# Designing a minibinder against an Acidobacteria porin

The target was a porin family protein from Acidobacteria bacterium AB60.

Target sequence: MKVKKTLLLALLQSAFVGGLSAQTSPAALTPSTVYVGALPTTVNPDWGCANNSPVSCWNRQLFGVEAYAGVANIWNRVGIEGQARWLHWRGVQLPTGNLAENTYVIGPTFRLYTWHSLSAGGKFLVGVGSITIPKGYGPGQGNYLVYNPSVHINQRITQALTLRYEYEYQMWPSFSGALGNHGLTPNGFGVGVTYRIHSRVY

Starting binder: GIVLLLRIMIEFLREMIRMLQQMLDELDDDDDDDDDDEERRRQRRRQRMQIRIMMELAKAMIKILEKIVKKKERD

Predicted structure:
């Protein structure tokens, strides 16, 4: 619990400070763009159900939100982004508690292609994840390593606002759940809003 | 602006390294339970290696970000 709060606070402070800096005088001659955003998402956690185990299979879809902050084009078309994602079990509450899957990741972003108001990009973020499992469900609760490749389309709406359509694929290679599975590969899709902090340098 | 956000990201990475060290310390405490079979020992060795790899990735990112911050401050 303490680690999630610390990483969450650091990410929220980054988003808050980045937004406030948008109102200051122009930075030096820097082409980079600071941004913050939030993205509602739906994720198949891939609990590793066997194909012939229908009970555990239909409890797969999680819903939640991710918040992110970053700097685009810090080096050519490479940037950096930090992200926190909070997912909860959608559907039936388990009798002894809640199921939650949260991640805190950071890493490079890549601008791949731009066409008018659209741009395609990718990210490869790394970090840690936390799973909370109700009592009685066996092993699987704890903190794990996360690798988080993703791709996205950005659609510019205004000078400051962009829609982000994102597909994420995470790899949790150290996960071992109650069903004897090794590794967890949550994957999902979301649509979010990004606020860009405009540099006045031209 | 950019320098401040990059410094916050460096602190985020330092916090991540502290968490990774805590996870590694917890695995070292589990080694005192020497009734484990060989499969558990292999799992713990894999986990230690994976945590160390992530720590090195985070350290490398800090070095890169520190260089970028120094370059931006000169400009």
């Amino acid at each position: 619990m303490k680690v999630k709060k610390t990483l969450l606070l650091a990410l929220l402070q980054s988003a808050f400070v980045g937004g406030l800096s948008a109102q200051t005088s122009p930075a030096a001659l820097t082409p980079s763009t600071v941004y913050v955003g939030a993205l509602p998402t739906t994720v198949n956690p891939d609990w590793g159900c066997a194909n012939n185990s229908p009970v555990s299979c239909w409890n797969r879809q999680l819903f939640g939100v991710e918040a992110y902050a970053g700097v685009a084009n810090i080096w050519n078309r490479v940037g950096i982004e930090g992200q926190a994602r909070w997912l909860h079990w959608r559907g039936v509450q388990l009798p002894t508690g809640n199921l939650a899957e949260n991640t805190y990741v950071i890493g490079p972003t890549f601008r791949l292609y731009t066409w008018h108001s659209l741009s395609a990009g990718g990210k490869f973020l790394v970090g840690v994840g936390s799973i909370t499992i109700p009592k009685g469900y066996g092993p699987g609760q704890g903190n794990y390593l996360v690798y988080n490749p993703s791709v996205h389309i950005n659609q510019r709406i205004t000078q400051a606002l962009t829609l982000r359509y994102e597909y994420e694929y995470q790899m949790w290679p150290s996960f071992s759940g109650a069903l004897g599975n090794h590794g967890l590969t949550p994957n999902g899709f979301g649509v979010g809003v990004t606020y860009r902090i405009h540099s006045r340098v031209y | 602006g950019i320098v401040l956000l990059l410094r916050i990201m460096i602190e985020f990475l330092r916090e991540m390294i502290r968490m990774l060290q805590q996870m590694l310390d917890e695995l070292d405490d589990d080694d005192d339970d020497d009734d484990d079979d060989e499969e558990r020992r292999r799992q713990r060795r894999r986990q230690r290696m994976q945590i160390r790899i992530m720590m090195e990735l985070a350290k490398a990112m800090i070095k890169i970000l520190e260089k970028i911050v120094k370059k931006k401050e000169r400009d």

All the structures and outcomes here are model predictions, and none was checked by experiment.

## Helix 1 and the ends of the binder

The first trial swapped the binder's methionine 16 to isoleucine, lysine 71 to arginine and lysine 72 to alanine. With these swaps, the complex was predicted to be less stable. Met16, in helix 1, had rested against the target's Gly127, while the helix 2 lysines had contributed little beyond Lys72 grazing the target's Ser32. The variant could not be placed reliably, so the cause was unclear, and the starting design remained the current lead.

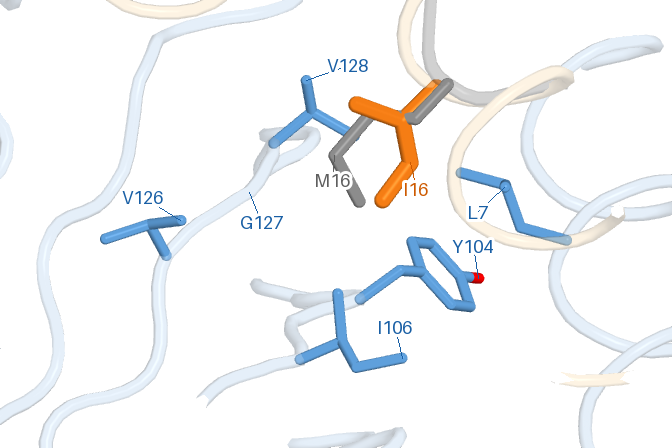
Methionine 16 to isoleucine, overlaid on the earlier pose near the target's Ile106 and Gly127, with the old side chain gray, the new one orange and target residues blue. Each close-up shows one of several predicted models, with close polar atoms joined by dashes; the text follows the consensus of the predictions, so the two can differ.

Next came glycine 1 to tyrosine and isoleucine 2 to arginine. Relative to the current lead, they sharply weakened the modelled association. Gly1 had brushed the target's Ser21, and Ile2 its Ser32 and Val34. No dependable pose emerged, though added bulk or charge at the binder's tip may have been hard to accommodate.

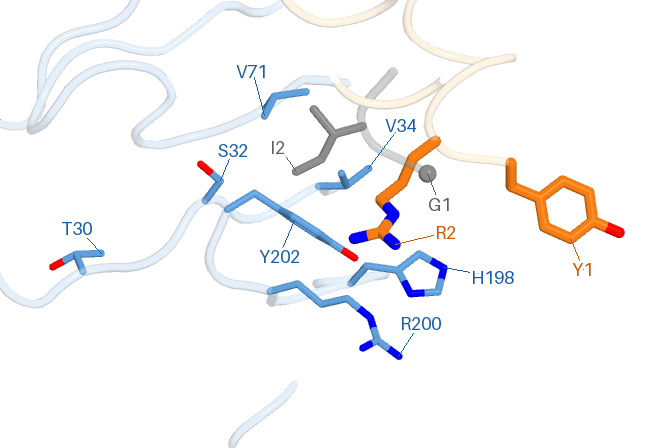
Isoleucine 2 to arginine and glycine 1 to tyrosine, with the target's Ser32, Val34 and His198.

Methionine 49 to arginine, with aspartate 75 to glutamine, seemed to help predicted binding. Neither binder position, in helix 2 and at the chain's end respectively, touched the target consistently before or after. Both swaps made the binder's net charge more positive, but the contacts did not explain the gain. The pair was carried forward as the current lead.

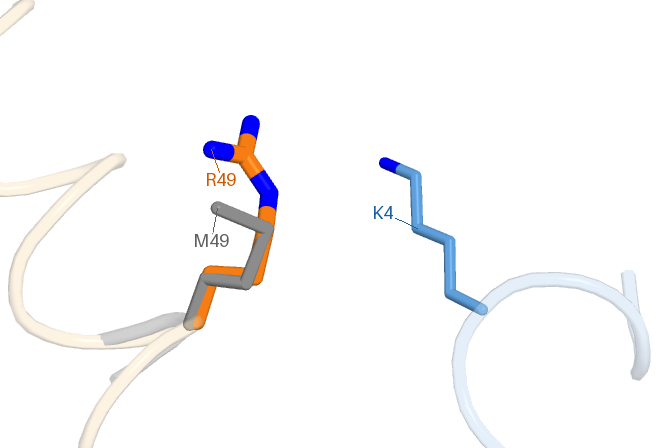
Methionine 49 to arginine, with the old binder overlaid on the new pose and the target's Lys4 drawn.

## Helix 2 near the target's Leu145

The variant with glutamine 50 to tyrosine and leucine 57 to isoleucine badly underperformed the current lead in the predictions. The binder's Gln50 had lightly touched the target's Leu145, Pro173 and Ser174, while Leu57 had no regular partner. A ring might have crowded that edge, or isoleucine's branching might have strained the helix. Without a trustworthy pose, neither idea could be checked.

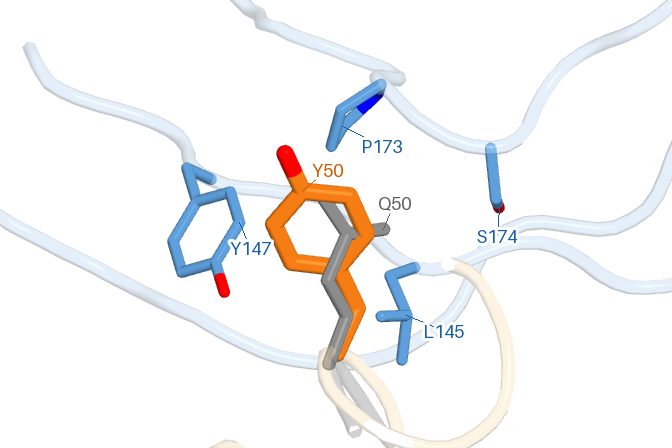
Glutamine 50 to tyrosine, overlaid on the earlier pose beside the target's Leu145, Pro173 and Ser174.

Swapping leucine 6 to lysine and methionine 54 to valine left a much weaker predicted binder. Leu6 in helix 1 had leaned on the target's Ile74, and Met54 on its Val126, Leu145 and Tyr147. The complex became uncertain. Placing a charge against oily Ile74 was a plausible cost, though the swaps were not separated.

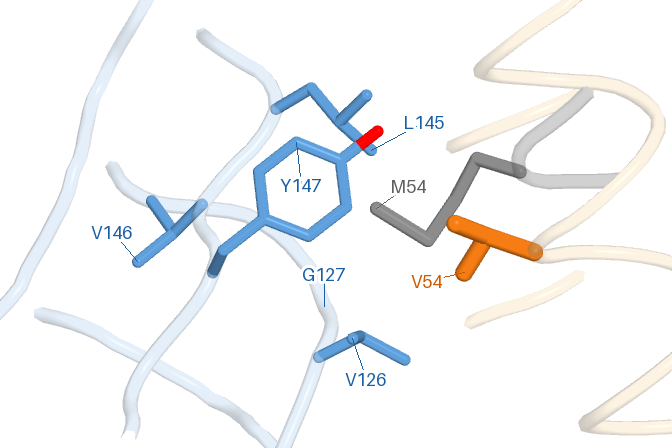
Methionine 54 to valine, with the target's Val126, Leu145 and Tyr147.

## Around the target's Ile80 and Ile106

Once the binder acquired leucine 4 to alanine, methionine 9 to leucine and isoleucine 64 to tryptophan, the modelled complex was more stable. Ile64 had made no consistent contact, but the larger Trp64 reached from helix 2 to the target's Ile74 and Ile80. Leu9 kept the target's Ile80 and Ile106 while giving up Gly70 and Glu81, and Ala4 just grazed its Val17.

Elsewhere, the binder's Met16 gained the target's Val105 and Ile106, and the binder's Met61 also met Ile106. Fuller coverage of this hydrophobic surface probably helped, although no single swap could take the credit. All three entered the current lead.

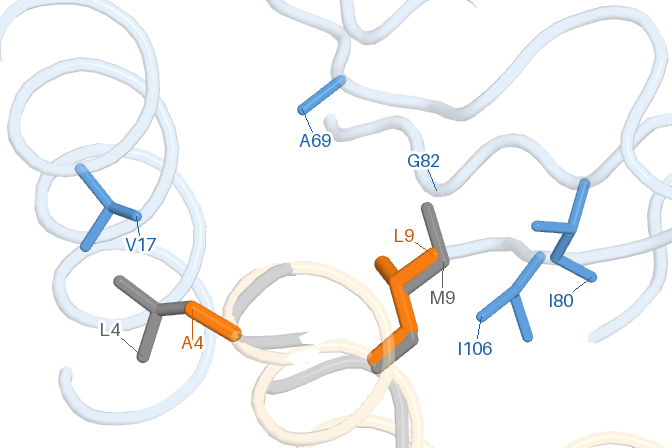
Methionine 9 to leucine and leucine 4 to alanine, with the old binder overlaid on the new pose near the target's Val17, Ile80 and Ile106.

The following trial combined valine 3 to glycine, glutamine 47 to phenylalanine and methionine 61 to leucine. Against the current lead, the computed association weakened greatly. The binder's Val3 had no steady partner, Gln47 had skimmed the target's Ser174, and Met61 had lain against its Ile106. No reliable pose remained. Glycine may have loosened helix 1, or branched leucine may have fitted less well than flexible methionine.

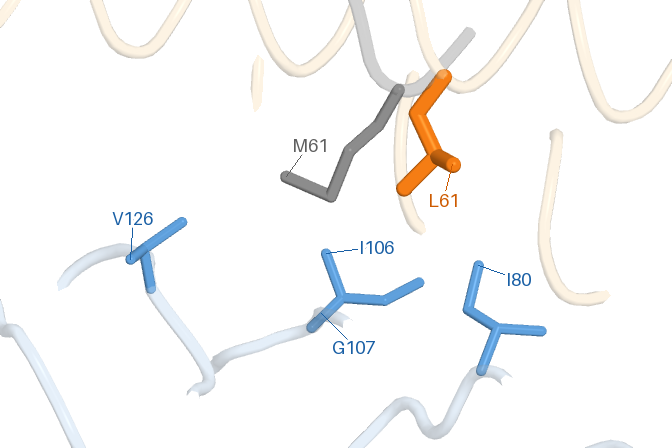
Methionine 61 to leucine, with the target's Ile80, Ile106 and Val126.

Alanine 4 to methionine, leucine 9 to lysine and methionine 61 to glutamine appeared to hurt predicted binding severely. The binder's Ala4 had been peripheral, but Leu9 and Met61 had both covered the target's Ile106, with Leu9 also on Ile80. The variant had no convincing placement. Burying charged and polar groups without partners is costly, which likely mattered here.

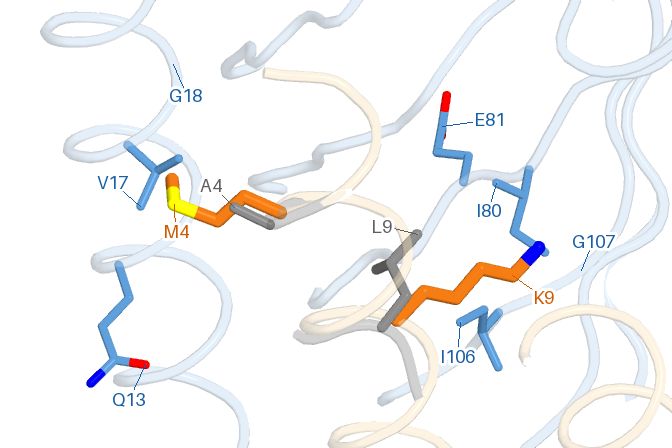
Leucine 9 to lysine and alanine 4 to methionine, overlaid on the earlier pose near the target's Val17, Ile80 and Ile106.

## Along helix 1 and its neighbors

A design carrying glycine 1 to tyrosine and leucine 6 to valine fell far below the current lead in the modelling. Tyr1 met the target's His198, but the backbone hydrogen bond from Gly1 to the target's Ser21 disappeared. The shorter Val6 only skimmed the target's Val71 and Ile74, and the binder's Met61 lost Ile106. The new contact at the tip apparently could not offset these losses.

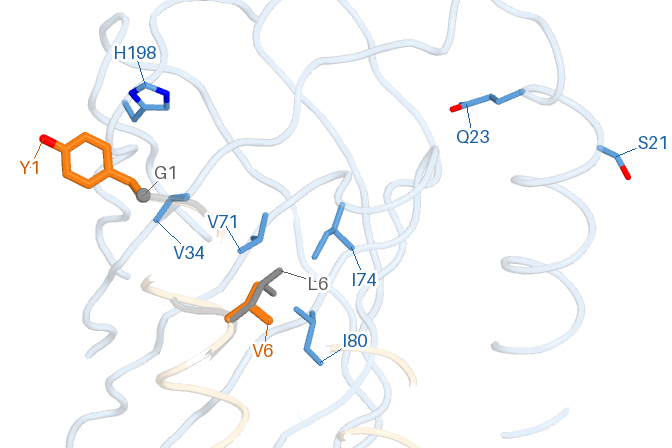
Glycine 1 to tyrosine and leucine 6 to valine, with the target's Ser21, Ile74 and His198.

Introducing methionine 23 to glycine, glutamine 50 to histidine and glutamine 75 to methionine made the binder much weaker in the predictions. Met23 had nestled against the target's Asn143 and Tyr144, Gln50 had sat at the interface's edge, and Gln75 had no lasting contact. The pose became uncertain. Glycine removed a packing side chain and tends to destabilize helices, making it a reasonable suspect.

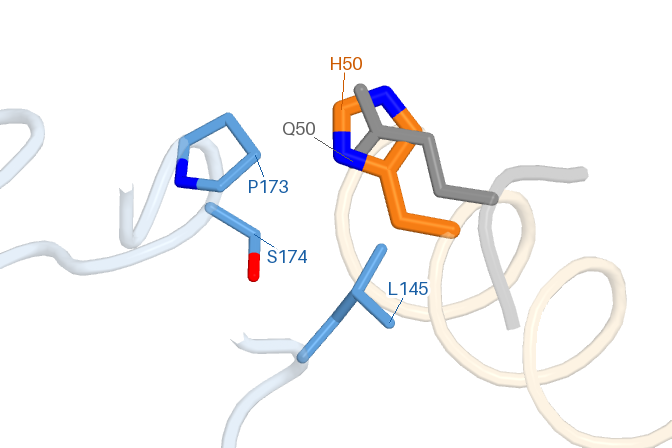
Glutamine 50 to histidine, with the target's Leu145, Pro173 and Ser174.

Given leucine 6 to phenylalanine, leucine 20 to threonine and methionine 23 to aspartate, the complex was expected to be far less stable. The binder adopted a different pose. Phe6 left the target's Ile74 and merely brushed Trp75 and Val78. Position 20 moved from the target's Val128 to Pro173 and Tyr147, hydrogen bonding to the latter, while position 23 traded Asn143 and Tyr144 for Ser174. The new hydrogen bond seemed poor compensation for the original nonpolar packing.

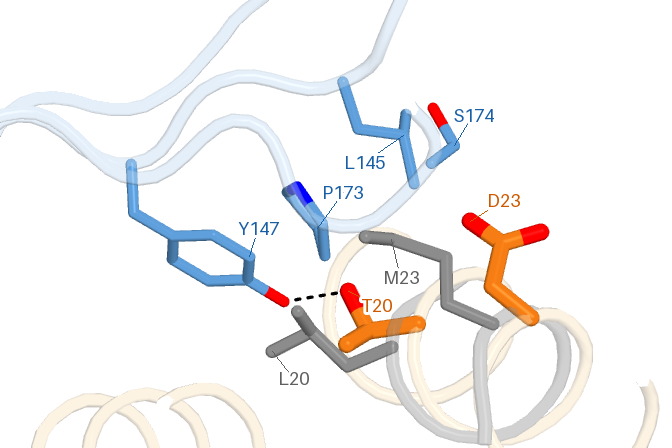
Methionine 23 to aspartate and leucine 20 to threonine, with the old binder overlaid on the new pose near the target's Tyr147, Pro173 and Ser174.

Leucine 6 to tyrosine, isoleucine 8 to threonine and glutamate 15 to lysine together weakened the predicted association greatly compared with the current lead. Tyr6 met the target's Val71 instead of Ile74. Position 8 let go of the target's Ala10, Gln13 and Ser14, and position 15 of its Thr6. The binder's Leu9 also lost Ile80, and its Ile68 lost Ile74, suggesting that the disturbance spread to both helices.

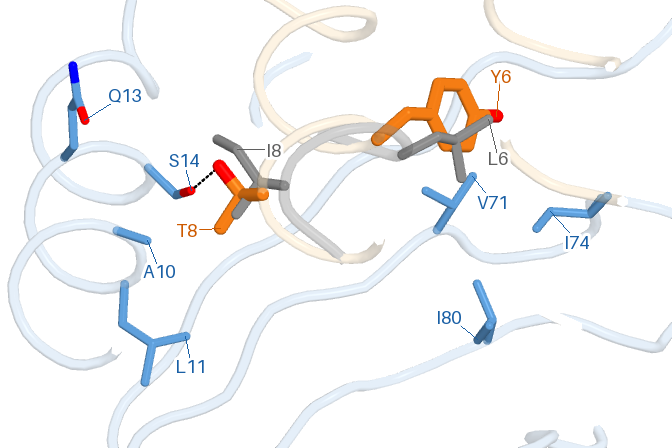
Isoleucine 8 to threonine and leucine 6 to tyrosine, with the target's Ala10, Ser14, Val71 and Ile74.

Leucine 5 to alanine, methionine 16 to isoleucine and lysine 71 to arginine looked helpful to predicted binding. Ala5 kept the target's Val34 but shed Ser14, Gly70 and Val71. Ile16 held the target's Val105 and Ile106 while releasing Gly127, and Arg71 stayed clear. Meanwhile the binder's Leu6, Phe12 and Met23 gained the target's Val71, Gly82 and Val128, respectively.

A smaller residue at position 5 may have let helix 1 settle better. The other two swaps had also appeared in the unsuccessful first trial, so background and companion swaps apparently mattered. This variant became the current lead.

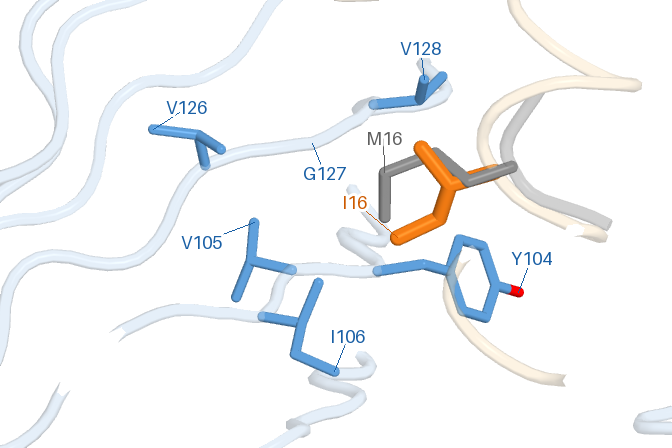
Methionine 16 to isoleucine, with the target's Val105, Ile106 and Gly127.

## Both helices against the target's strands

The set of isoleucine 2 to methionine, leucine 9 to isoleucine and leucine 65 to methionine trailed the current lead by a wide predicted margin. The binder's Ile2 had touched the target's Ser32, Leu9 its Ile80 and Ile106, and Leu65 its Ile80. All three replacements were hydrophobic, yet no credible pose resulted. Shape may have mattered, since isoleucine branches closer to the backbone than leucine or methionine.

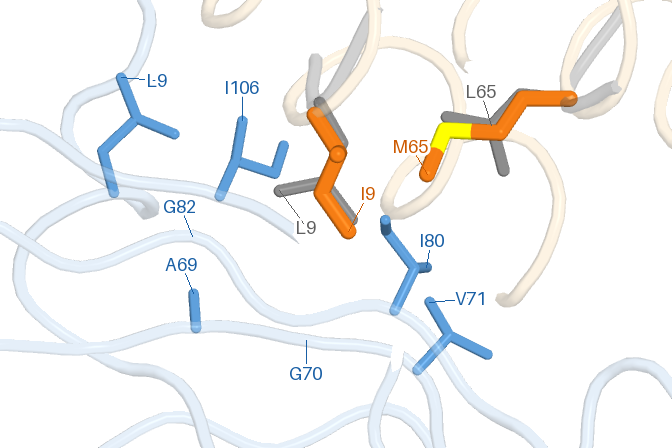
Leucine 9 to isoleucine and leucine 65 to methionine, overlaid on the earlier pose near the target's Ile80 and Ile106.

Swapping phenylalanine 12 to glutamate, arginine 18 to lysine and methionine 54 to arginine left a far weaker modelled binder. Phe12 had covered the target's Gly82, Tyr104 and Ile106, and Met54 its Val126, Gly127, Leu145 and Tyr147. Arg18 had no stable partner. The variant could not be positioned with confidence, plausibly because charges now faced largely nonpolar patches.

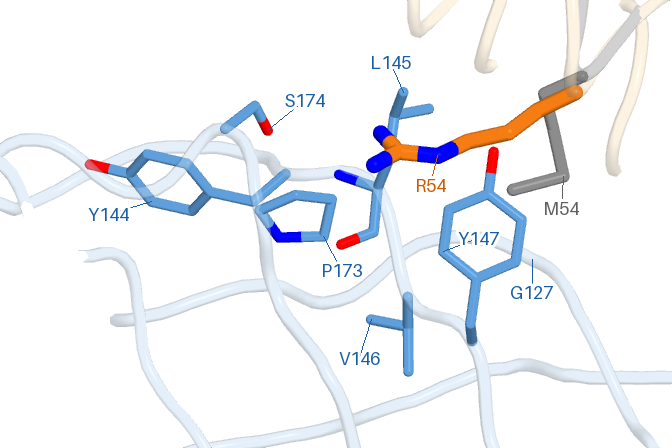
Methionine 54 to arginine, overlaid on the earlier pose near the target's Gly127, Leu145 and Tyr147.

With leucine 9 to methionine, phenylalanine 12 to alanine and glutamate 26 to glutamine, the predicted complex was less stable. Met9 retained the target's Ile80 and Ile106 and added Ala69, but Ala12 only grazed Ile106. Position 26 remained uninvolved. The binder's Met61 gained the target's Gly107, while Ile16 and Met23 lost the target's Val105 and Val128, respectively. Removing the ring was the likeliest cost, as it left Gly82 and Tyr104 without that cover.

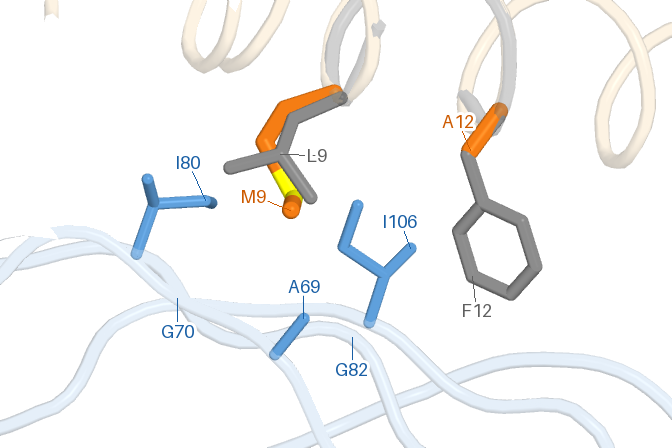
Leucine 9 to methionine and phenylalanine 12 to alanine, with the old binder overlaid on the new pose near the target's Ile80, Gly82 and Ile106.

Valine 3 to alanine and methionine 54 to glycine left the computed association about level with the current lead, which was kept. Position 3 still had no steady contact. Gly54 only brushed the target's Leu145 and Tyr147, and the binder's Ile51 lost Leu145. However, the binder's Ile2, Ile16 and Gln50 picked up the target's Val71, Gly127 and Pro173, respectively, perhaps compensating. Met54's bulk thus seemed dispensable, so the earlier setback involving valine there probably had another cause.

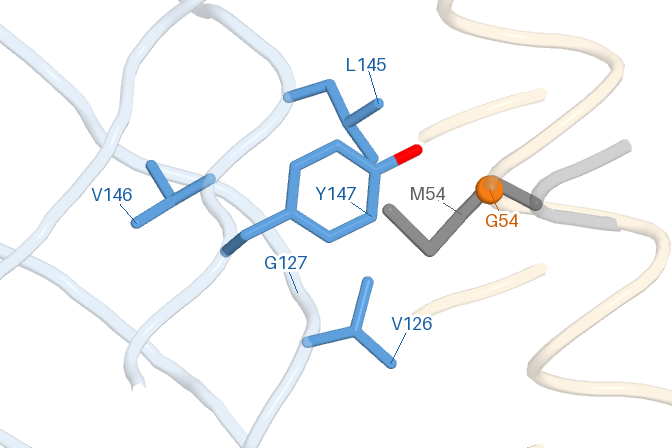
Methionine 54 to glycine, with the target's Val126, Leu145 and Tyr147.

Leucine 9 to lysine, methionine 61 to tyrosine and tryptophan 64 to isoleucine seemed very damaging to predicted binding. The binder's Leu9 had covered the target's Ile80 and Ile106, Met61 had lightly touched both, and Trp64 had lain against its Ile74 and Val78. No reliable pose was found. Since earlier leads had tolerated Ile64, the charge at position 9 or the ring at 61 looked more suspect.

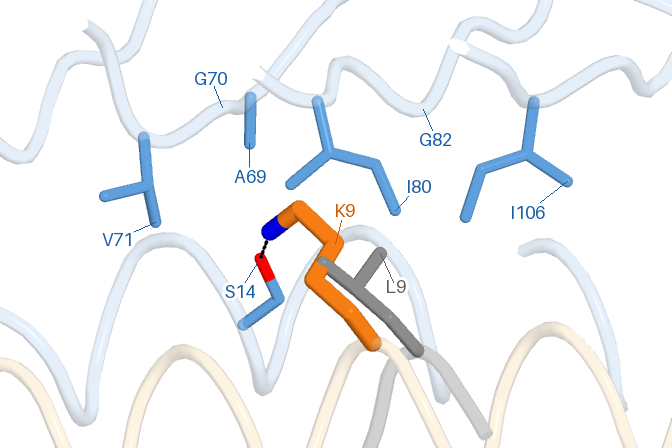
Leucine 9 to lysine, with the target's Ile80, Gly82 and Ile106.

## The whole interface

The best design came from trial 13. It carried Ala4, Ala5, Leu9, Ile16, Arg49, Trp64, Arg71 and Gln75, had a confidently modelled interface, and was predicted to bind far better than the start.

Final binder: GIVAALRILIEFLREIIRMLQQMLDELDDDDDDDDDDEERRRQRRRQRRQIRIMMELAKAMIKWLEKIVKRKERQ

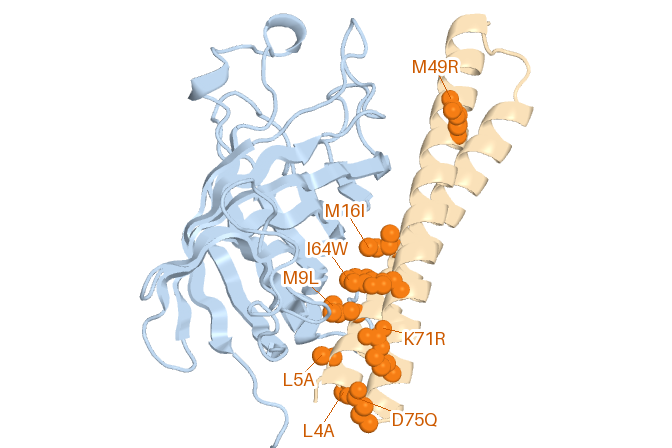
The final complex, with the target pale blue, the binder pale orange and side chains that differ from the start as orange spheres.

The predictions favored a broad hydrophobic face centered on the target's Ile80 and Ile106. On the binder, that meant leucine or methionine at position 9, an aromatic ring at 12, and the nonpolar Leu13 and Ile16. Around the target's Val71, Ile74, Val78 and Ile80, they favored the binder's Leu6, Trp64, Leu65 and Ile68, with a small alanine at 5. At the other end, the binder's Met19, Leu20 and Met23 covered the target's Val128, and its Gln47 hydrogen bonded to the backbone of the target's Ser174.

Because the swaps came in groups, the warnings remained inferences. The predictions disfavored charges at binder positions 6, 9, 12, 23 and 54, and rings at 1 and 50. Every variant that replaced Leu6 or Met61 fared much worse, whereas position 54 tolerated losing its side chain. Overall, the models favored well-fitted nonpolar side chains over the target's strands, with added charges kept away from that face.